# Fitting an antibody to a charged helical surface

This site on an ArsR family transcription regulator from Halobacteria mixes acidic and basic side chains with small nonpolar patches. A binder, here an antibody Fv, has to cover the patches while compensating any charges it shields from water.

Target sequence: MSEDPALGDILDLLSDEYARDILAATSTKPMSAQELADECEMSKPTVYRRVERLQAYGLLDEQTEIRTSNNHYSVYTATLSEFSVALDDGSFEASLTRTDDESFPGEGESDTADRFKRMWEDL

Starting heavy and light chains: VH: QVQLQQWGAGLLKPSETLSLTCAVYGGSVIGYSFSWIRQPPGKGLEWIGEIFYDEMELYNPSLKSRVTMSVDTSKNQFSLKVSSVTAADTAVYFCARISLSSPGEEVWGKGTTVTVSS VL: QSVLTQPPSASGTPGQRVSISCSGSSSDIRLLAVWWYQQLPGTAPKLLIFFNSPRPSGVPDRFSGSKSGTSASLAISGLRSEDEADYYCAAELSDENFYVFGTGTKVTVL

Predicted starting complex, target first:
């Protein structure tokens, strides 16, 4: 079971343009690292570094594709639907909604949102 | 259970090329990256570089001119070469496999001691 | 070349909390992602913390990591004799896709 990331860590990640570009692109369709590099105009190492961070924070899912030539590659799908932050009585509260983790693609996109709140741990 | 086994020449003369190989047993290379890290005697860790299963490479800039890496997916092996060695290259060399999909999953080799004579 | 500085040593008695800092050589260097490793004598490093705060399976929650923009910290609560080891941070610095290890900290349990 992965641990929920700290609010400050999610904010740091989402402040990164490359990470946001990957999330945006993979929210519309599953994409491989090569497709992300080409579409988002970034190097493959940059894609891999950001995919690793996004997966560590549970914002990106991976599925392995199998080709008829016995080749395997991974495609990535964004699981982030909404991130919001509120200042309430001296504390920051955040909520994060994820898409359903059912089969992708061809399934209806997530009907179920995972939502949680946390205090800003850096306060 | 995934294990990494390392081998290569352990004693070199100055100006020779260091060559080390690391093999993955009980696991895959697809979807992983492979790192080399060294530790001089009594000193800290130094990251040398990383090669991805699709052969993309990243190098420590201070070493880049002398270092090459390769991956052979058919043999489940990855390799490091360091050219023009000096006594400063004396260290224990570690290899590691890092999951791209589950970054907290790392497997390390036990290390290979390399000594460059002075 | 960038350097990640750690205190050379830290110590505590069993049950205490010990913190280890990790910072870049100047205030303009930002840490994008931070790992922490434990190294027992004569062994390979073991991952304790990845991407700032998550722990791999099997790492006790008395190890915790945190990061600000220019520095990171590893805390060991409930210090035990088996925690006596060398500890290294590693970080990806400011959009440079490569990693740098910290200078290392020897933790001694008194």
């Amino acid at each position: 079971m992965s641990e929920d990331p700290a609010l400050g860590d999610i904010l740091d990640l989402l402040s990164d343009e490359y990470a946001r570009d990957i999330l945006a692109a993979t929210s519309t369709k599953p994409m491989s690292a090569q497709e992300l590099a080409d579409e988002c105009e970034m190097s493959k190492p940059t894609v891999y570094r950001r995919v690793e961070r996004l997966q560590a924070y549970g914002l990106l899912d991976e599925q392995t594709e199998i080709r008829t030539s016995n080749n395997h590659y991974s495609v990535y799908t964004a699981t982030l639907s909404e991130f919001s932050v509120a200042l309430d009585d001296g504390s920051f509260e955040a909520s994060l909604t994820r898409t359903d983790d059912e089969s992708f693609p061809g399934e209806g996109e997530s009907d179920t949102a995972d939502r949680f709140k946390r205090m800003w741990e850096d306060l | 259970q995934v294990q990494l086994q390392q081998w290569g020449a352990g004693l070199l003369k100055p100006s020779e090329t260091l060559s080390l190989t690391c093999a993955v047993y009980g696991g895959s290379v697809i979807g992983y990256s492979f790192s080399w890290i060294r530790q001089p005697p009594g000193k800290g860790l130094e990251w040398i570089g990383e090669i991805f299963y699709d052969e993309m490479e990243l190098y420590n800039p201070s070493l880049k001119s002398r270092v090459t890496m390769s991956v052979d997916t058919s043999k489940n092996q990855f390799s490091l070469k360091v050219s023009s060695v000096t006594a400063a290259d004396t260290a224990v060399y570690f290899c590691a496999r890092i999951s791209l999909s589950s970054p907290g999953e790392e497997v390390w080799g036990k290390g290979t001691t390399v000594t460059v004579s002075s | 070349q960038s350097v990640l500085t750690q205190p050379p040593s830290a110590s505590g008695t069993p049950g205490q909390r010990v913190s280890i800092s990790c910072s870049g050589s100047s205030s303009d260097i930002r840490l994008l992602a931070v790992w922490w490793y434990q190294q027992l004598p004569g062994t390979a490093p073991k991952l304790l913390i990845f991407f700032n705060s998550p722990r791999p399976s099997g790492v006790p929650d008395r190890f915790s990591g945190s990061k600000s923009g220019t520095s990171a910290s590893l805390a060991i609560s409930g210090l035990r004799s088996e925690d006596e080891a060398d500890y290294y941070c590693a970080a990806e610095l400011s959009d440079e896709n490569f990693y740098v290890f910290g200078t290392g900290t020897k933790v001694t349990v008194l």

Every structure and binding outcome here comes from computation, with nothing measured. Numbering runs sequentially along each chain rather than by an antibody scheme. Binder residues are marked heavy or light, and all others are the target's.

At the start, the heavy chain lies against K44, P45, Y48 and E52. The light chain reaches from R49 and R50 past A56 and Y57 to E3, D9 and D12.

## The light chain's second and third loops

Does the light P54L variant gain or lose affinity compared with the starting design? It gains predicted affinity. The proline in CDR-L2 only grazes E3, whereas leucine rests against P5, A56 and Y57. Its longer, branched side chain probably fills this nonpolar patch better. The edit is carried forward.

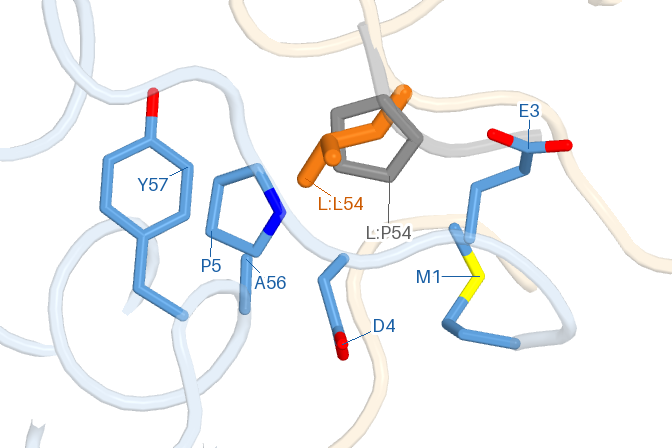
Light P54L is shown near E3, P5, A56 and Y57, with the old side chain gray, the new one orange and target residues blue. Each close-up shows one of several predicted models, with close polar atoms joined by dashes; the text counts only contacts that most of the models share.

Is light R55L an upgrade? It is more of a sidegrade in the predictions. This CDR-L2 arginine forms a salt bridge with E3, while leucine merely brushes M1, S2 and E3. A bridge to the target's terminal loop may be worth little. The arginine stays.

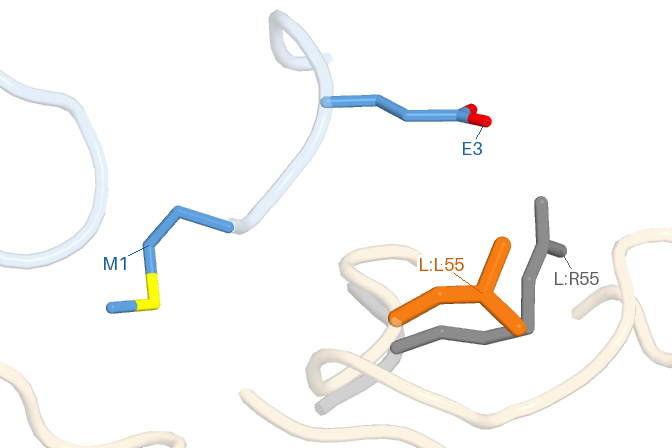
Light R55L is shown with M1 and E3.

What's the verdict on light F98P? Very favorable: modelled binding improves greatly. The phenylalanine in CDR-L3 hardly reaches R49, but with proline there is a backbone hydrogen bond to it. Light E92 also gains a salt bridge to R49, and heavy S101 a hydrogen bond to E62. Proline may hold the loop in a shape that suits R49. The edit joins light P54L in the best design so far.

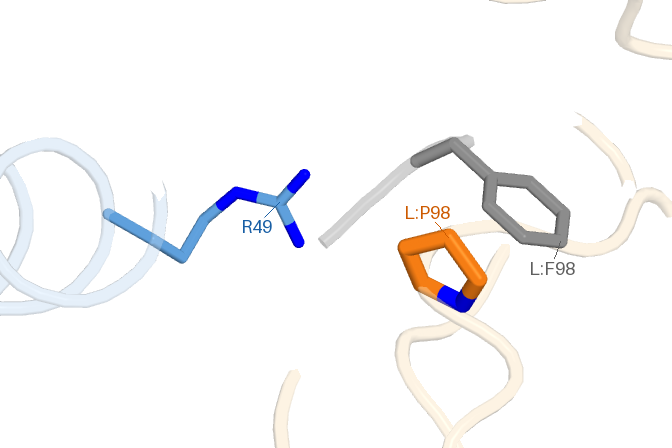
Light F98P is shown beside R49.

## Around Y48 and R49

Is heavy Y53P a good or bad idea for binding? A bad one, as predicted binding drops. The CDR-H2 tyrosine only skims Y48, and proline makes no lasting contact. Neighboring heavy F52 loses its contact with P45, suggesting that proline distorts this loop. The edit is dropped.

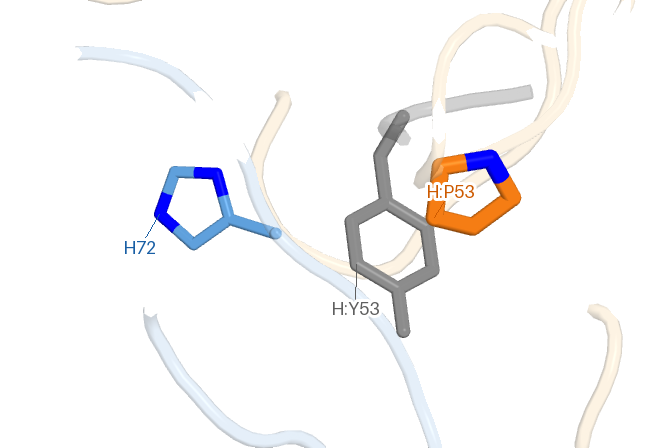
Heavy Y53P is shown with H72, the old binder laid onto the new pose.

Does the light E92K variant gain or lose affinity against the best design so far? It is predicted to lose affinity. The CDR-L3 glutamate bridges both R49 and R50, whereas lysine just lies against R49, and the pose shifts. The likely cause is a positive charge where two arginines favor a negative one. The glutamate stays.

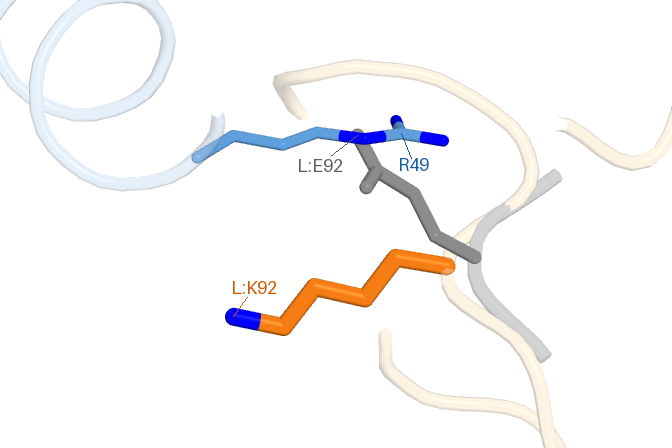
Light E92K is shown with R49, the old binder overlaid on the new pose.

Is heavy I98R an upgrade? No, it is a computed downgrade. The CDR-H3 isoleucine has only a glancing contact with E52. Arginine brings its charge close to R49, which loses its bridge to light E92, so repulsion is a plausible explanation. The edit is set aside.

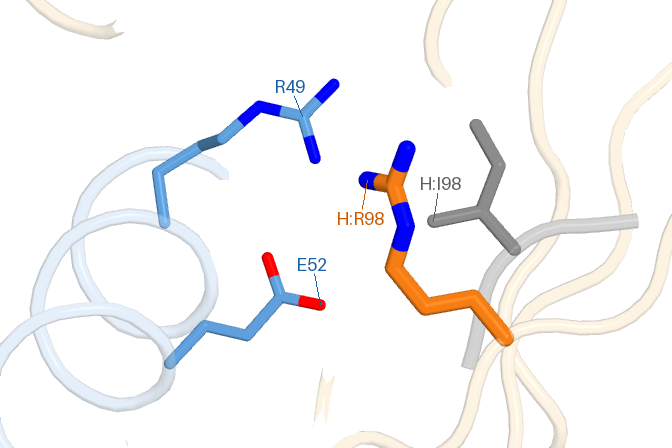
Heavy I98R is shown with R49 and E52.

## The rim and the heavy-chain loops

What's the verdict on light R30K with light F50Y? Strongly unfavorable, with much weaker predicted binding. In CDR-L1, arginine bridges to D12, but the shorter lysine finds no steady partner. The framework phenylalanine grazes A56, and tyrosine adds only a faint touch on S2. The lost bridge may matter, though neither edit is tested alone. Neither is kept.

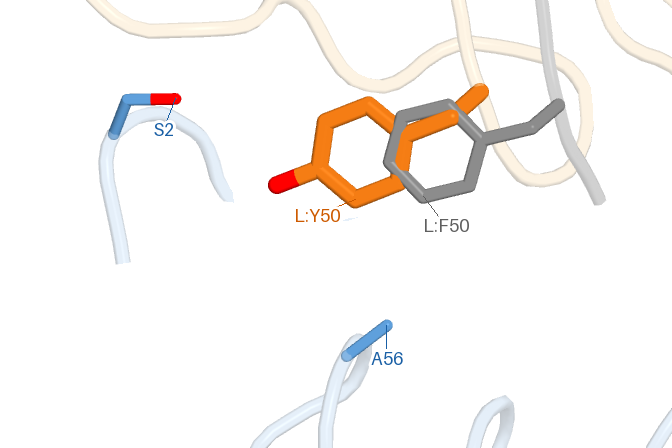
Light F50Y is shown with S2 and A56.

Heavy E57T: good idea or bad? Neither, really, since modelled binding holds steady. Glutamate and threonine both just brush P45, so this CDR-H2 side chain seems to contribute little. The best design so far is unchanged.

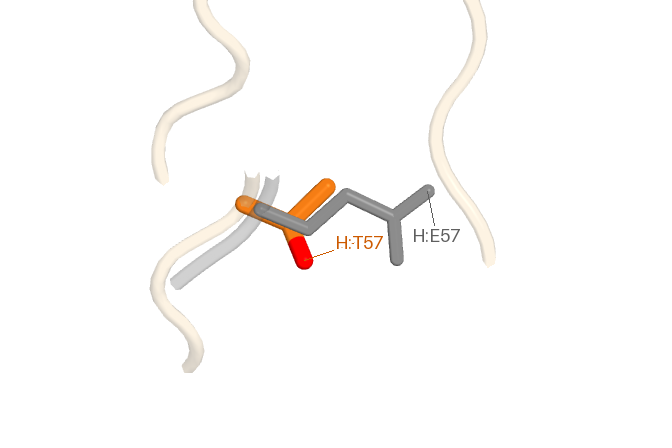
Heavy E57T is shown with no target residue close enough to draw.

Does the variant with heavy M56F and heavy P103S gain or lose affinity? It loses predicted affinity. In CDR-H2, phenylalanine covers K44 and P45 as methionine does. In CDR-H3, proline sits against E52 and A56, while serine keeps the A56 contact and hydrogen-bonds to the backbone of E52. The bridge from light R30 to D12 also disappears. Extra bulk or a looser loop could be responsible, and both edits are discarded.

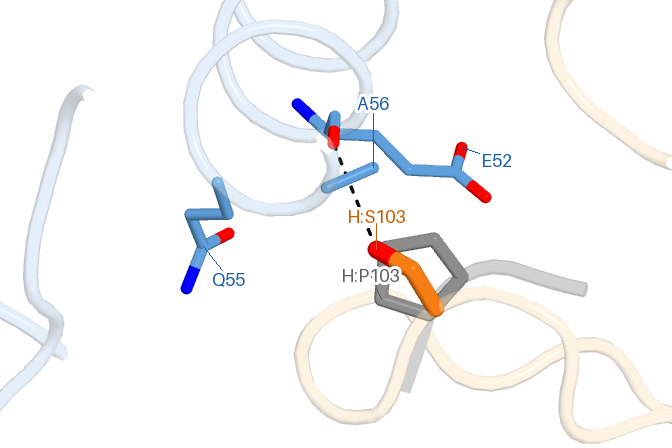
Heavy P103S is shown with E52, Q55 and A56.

Is heavy Y53F with heavy L100K an upgrade? No, it is a large predicted downgrade. The phenylalanine trades a faint touch on Y48 for packing against Y73. The CDR-H3 lysine keeps leucine's contact with Y48, adding a salt bridge to E62 and a hydrogen bond to Y76. However, heavy S101 loses its bond to E62, and heavy D54 its bridge to K44. The new contacts may not repay these losses, and the blame cannot be divided between the edits. Both are dropped.

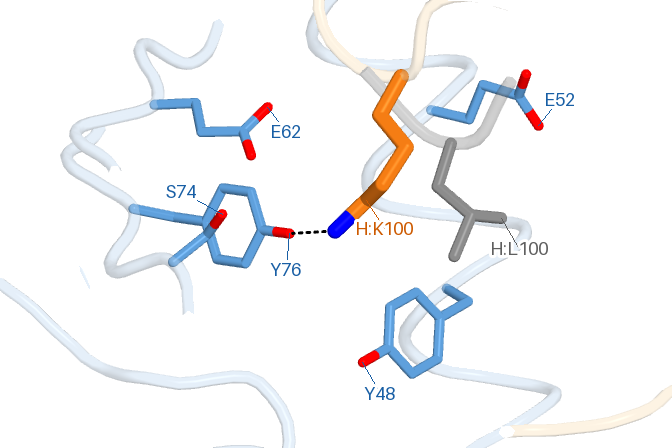
Heavy L100K is shown with Y48, E62 and Y76.

## CDR-L2 and the surrounding loops

What's the verdict on light L54W with light R55I? Very unfavorable, with far weaker computed binding. Leucine lies against A56 and Y57, whereas tryptophan leaves A56 and spreads over E3, D4, P5 and Y57. Isoleucine gives up the arginine's bridge to E3, and the pose shifts. Since light R55L loses that bridge harmlessly, tryptophan's bulk is the likelier cause, though it is not isolated. Neither edit is kept.

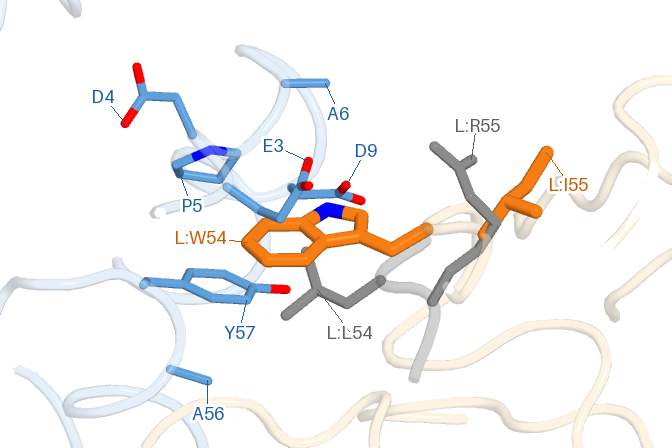
Light L54W and light R55I are shown with E3, D4, P5, A56 and Y57.

Is light D28S a good or bad idea? Neither, as binding is expected to hold steady. This CDR-L1 position has no lasting target contact with either side chain, which probably explains the tolerance. The aspartate stays.

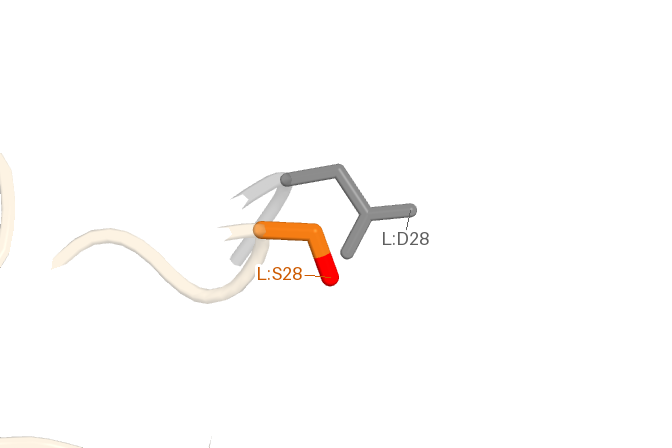
Light D28S is shown with no target residue within drawing range.

Does the variant with heavy P103N and light Y99F gain or lose affinity? It loses affinity in the model. Asparagine gives up the proline's packing against E52 and A56, while in CDR-L3 either aromatic ring only skims R49. The pose shifts, and heavy D54 and heavy L100 stop packing against Y48. Both variants that replace heavy P103 fare worse, hinting that the proline matters, but each carries a second edit. The pair is set aside.

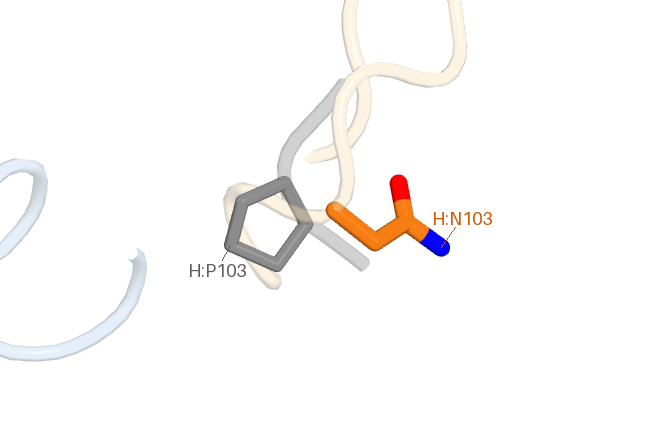
Heavy P103N is shown with the old binder laid onto the new pose and no target residue near enough to draw.

Is light F51D an upgrade? No, it is a severe predicted downgrade. This CDR-L2 phenylalanine nestles among E52, R53, A56 and Y57, with a backbone hydrogen bond to Y57. With aspartate, no reliable pose emerges, so its contacts are unknown. Removing the ring and placing an acid near E52 probably both hurt. The phenylalanine stays.

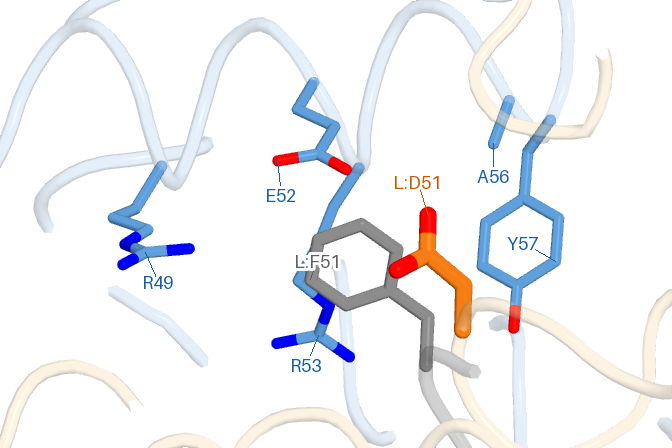
Light F51D is shown with E52, R53, A56 and Y57.

## CDR-H2 and the target's N-terminus

What's the verdict on heavy M56S with heavy L58D? Favorable: predicted binding improves. Serine retains methionine's contacts with K44 and P45. Aspartate keeps leucine's contact with P45 and adds a salt bridge to R49, while heavy E50 loses its own. Light P98 now packs against R49 in place of its backbone bond, and light D95 gains a hydrogen bond to Y18. A better-placed acid could explain the gain, but the credit belongs to the pair. Both edits are carried forward.

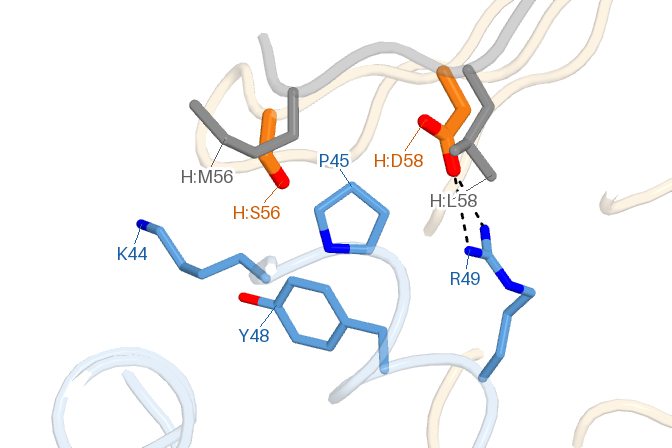
Heavy M56S and heavy L58D are shown with K44, P45, Y48 and R49.

Light R55N: good idea or bad? Neither, since computed binding stays about level. Arginine bridges to E3 and has a backbone hydrogen bond with S2, while asparagine holds on to neither. As with leucine here, the result suggests that these terminal contacts are dispensable. The edit is not adopted.

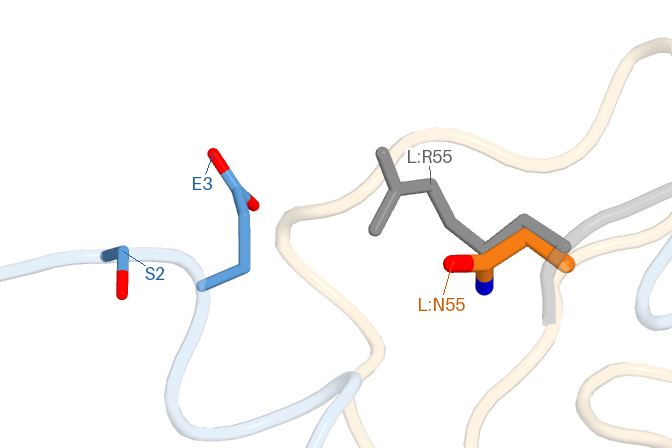
Light R55N is shown with S2 and E3.

Does the variant with heavy F52L and light P56E gain or lose affinity? It loses a great deal of predicted affinity. The CDR-H2 phenylalanine spans P45 and Y48, but leucine reaches only Y48, and heavy D54 loses its hold on that tyrosine. In CDR-L2, proline grazes S2 and glutamate has no steady contact. Poorer packing around Y48 is plausible, although the light-chain edit may contribute. Neither is kept.

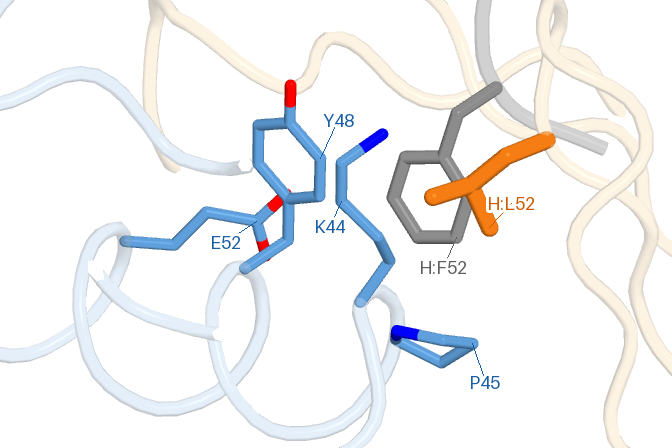
Heavy F52L is shown with K44, P45, Y48 and E52.

## What this target wants

The best design overall combines light P54L, light F98P, heavy M56S and heavy L58D. It is predicted to bind far better than the start, with a confidently modelled interface.

Its sequence: VH: QVQLQQWGAGLLKPSETLSLTCAVYGGSVIGYSFSWIRQPPGKGLEWIGEIFYDESEDYNPSLKSRVTMSVDTSKNQFSLKVSSVTAADTAVYFCARISLSSPGEEVWGKGTTVTVSS VL: QSVLTQPPSASGTPGQRVSISCSGSSSDIRLLAVWWYQQLPGTAPKLLIFFNSLRPSGVPDRFSGSKSGTSASLAISGLRSEDEADYYCAAELSDENPYVFGTGTKVTVL

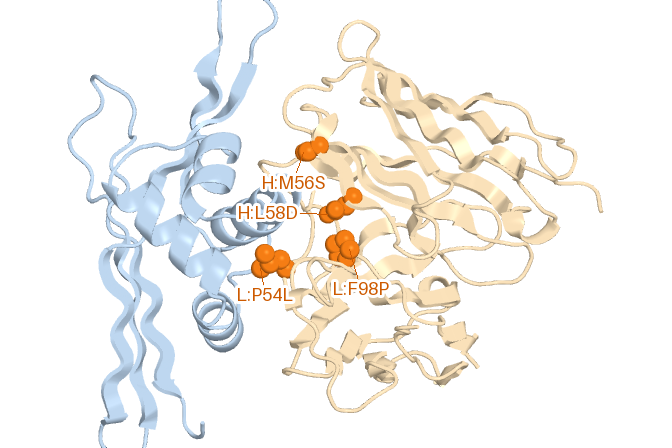
The whole complex is shown with the target pale blue, the binder pale orange and side chains that differ from the start as orange spheres.

The predictions favor nonpolar cover over A56 and Y57, from an aromatic ring at light 51 and a leucine at light 54. Around R49 and R50, they favor glutamate at light 92 and proline at light 98, plus aspartate at heavy 58 paired with serine at heavy 56. Paired edits suggest, less firmly, keeping heavy F52, heavy L100 and heavy P103 against the stretch from P45 to E52, and leaving light R30 and light F50 alone.

They disfavor positive charge near R49, an acid at light 51, proline at heavy 53 and probably a very bulky ring at light 54. Light 28, light 55 and heavy 57 tolerate the single edits tried, so a contact at the rim, even a salt bridge, need not always be preserved.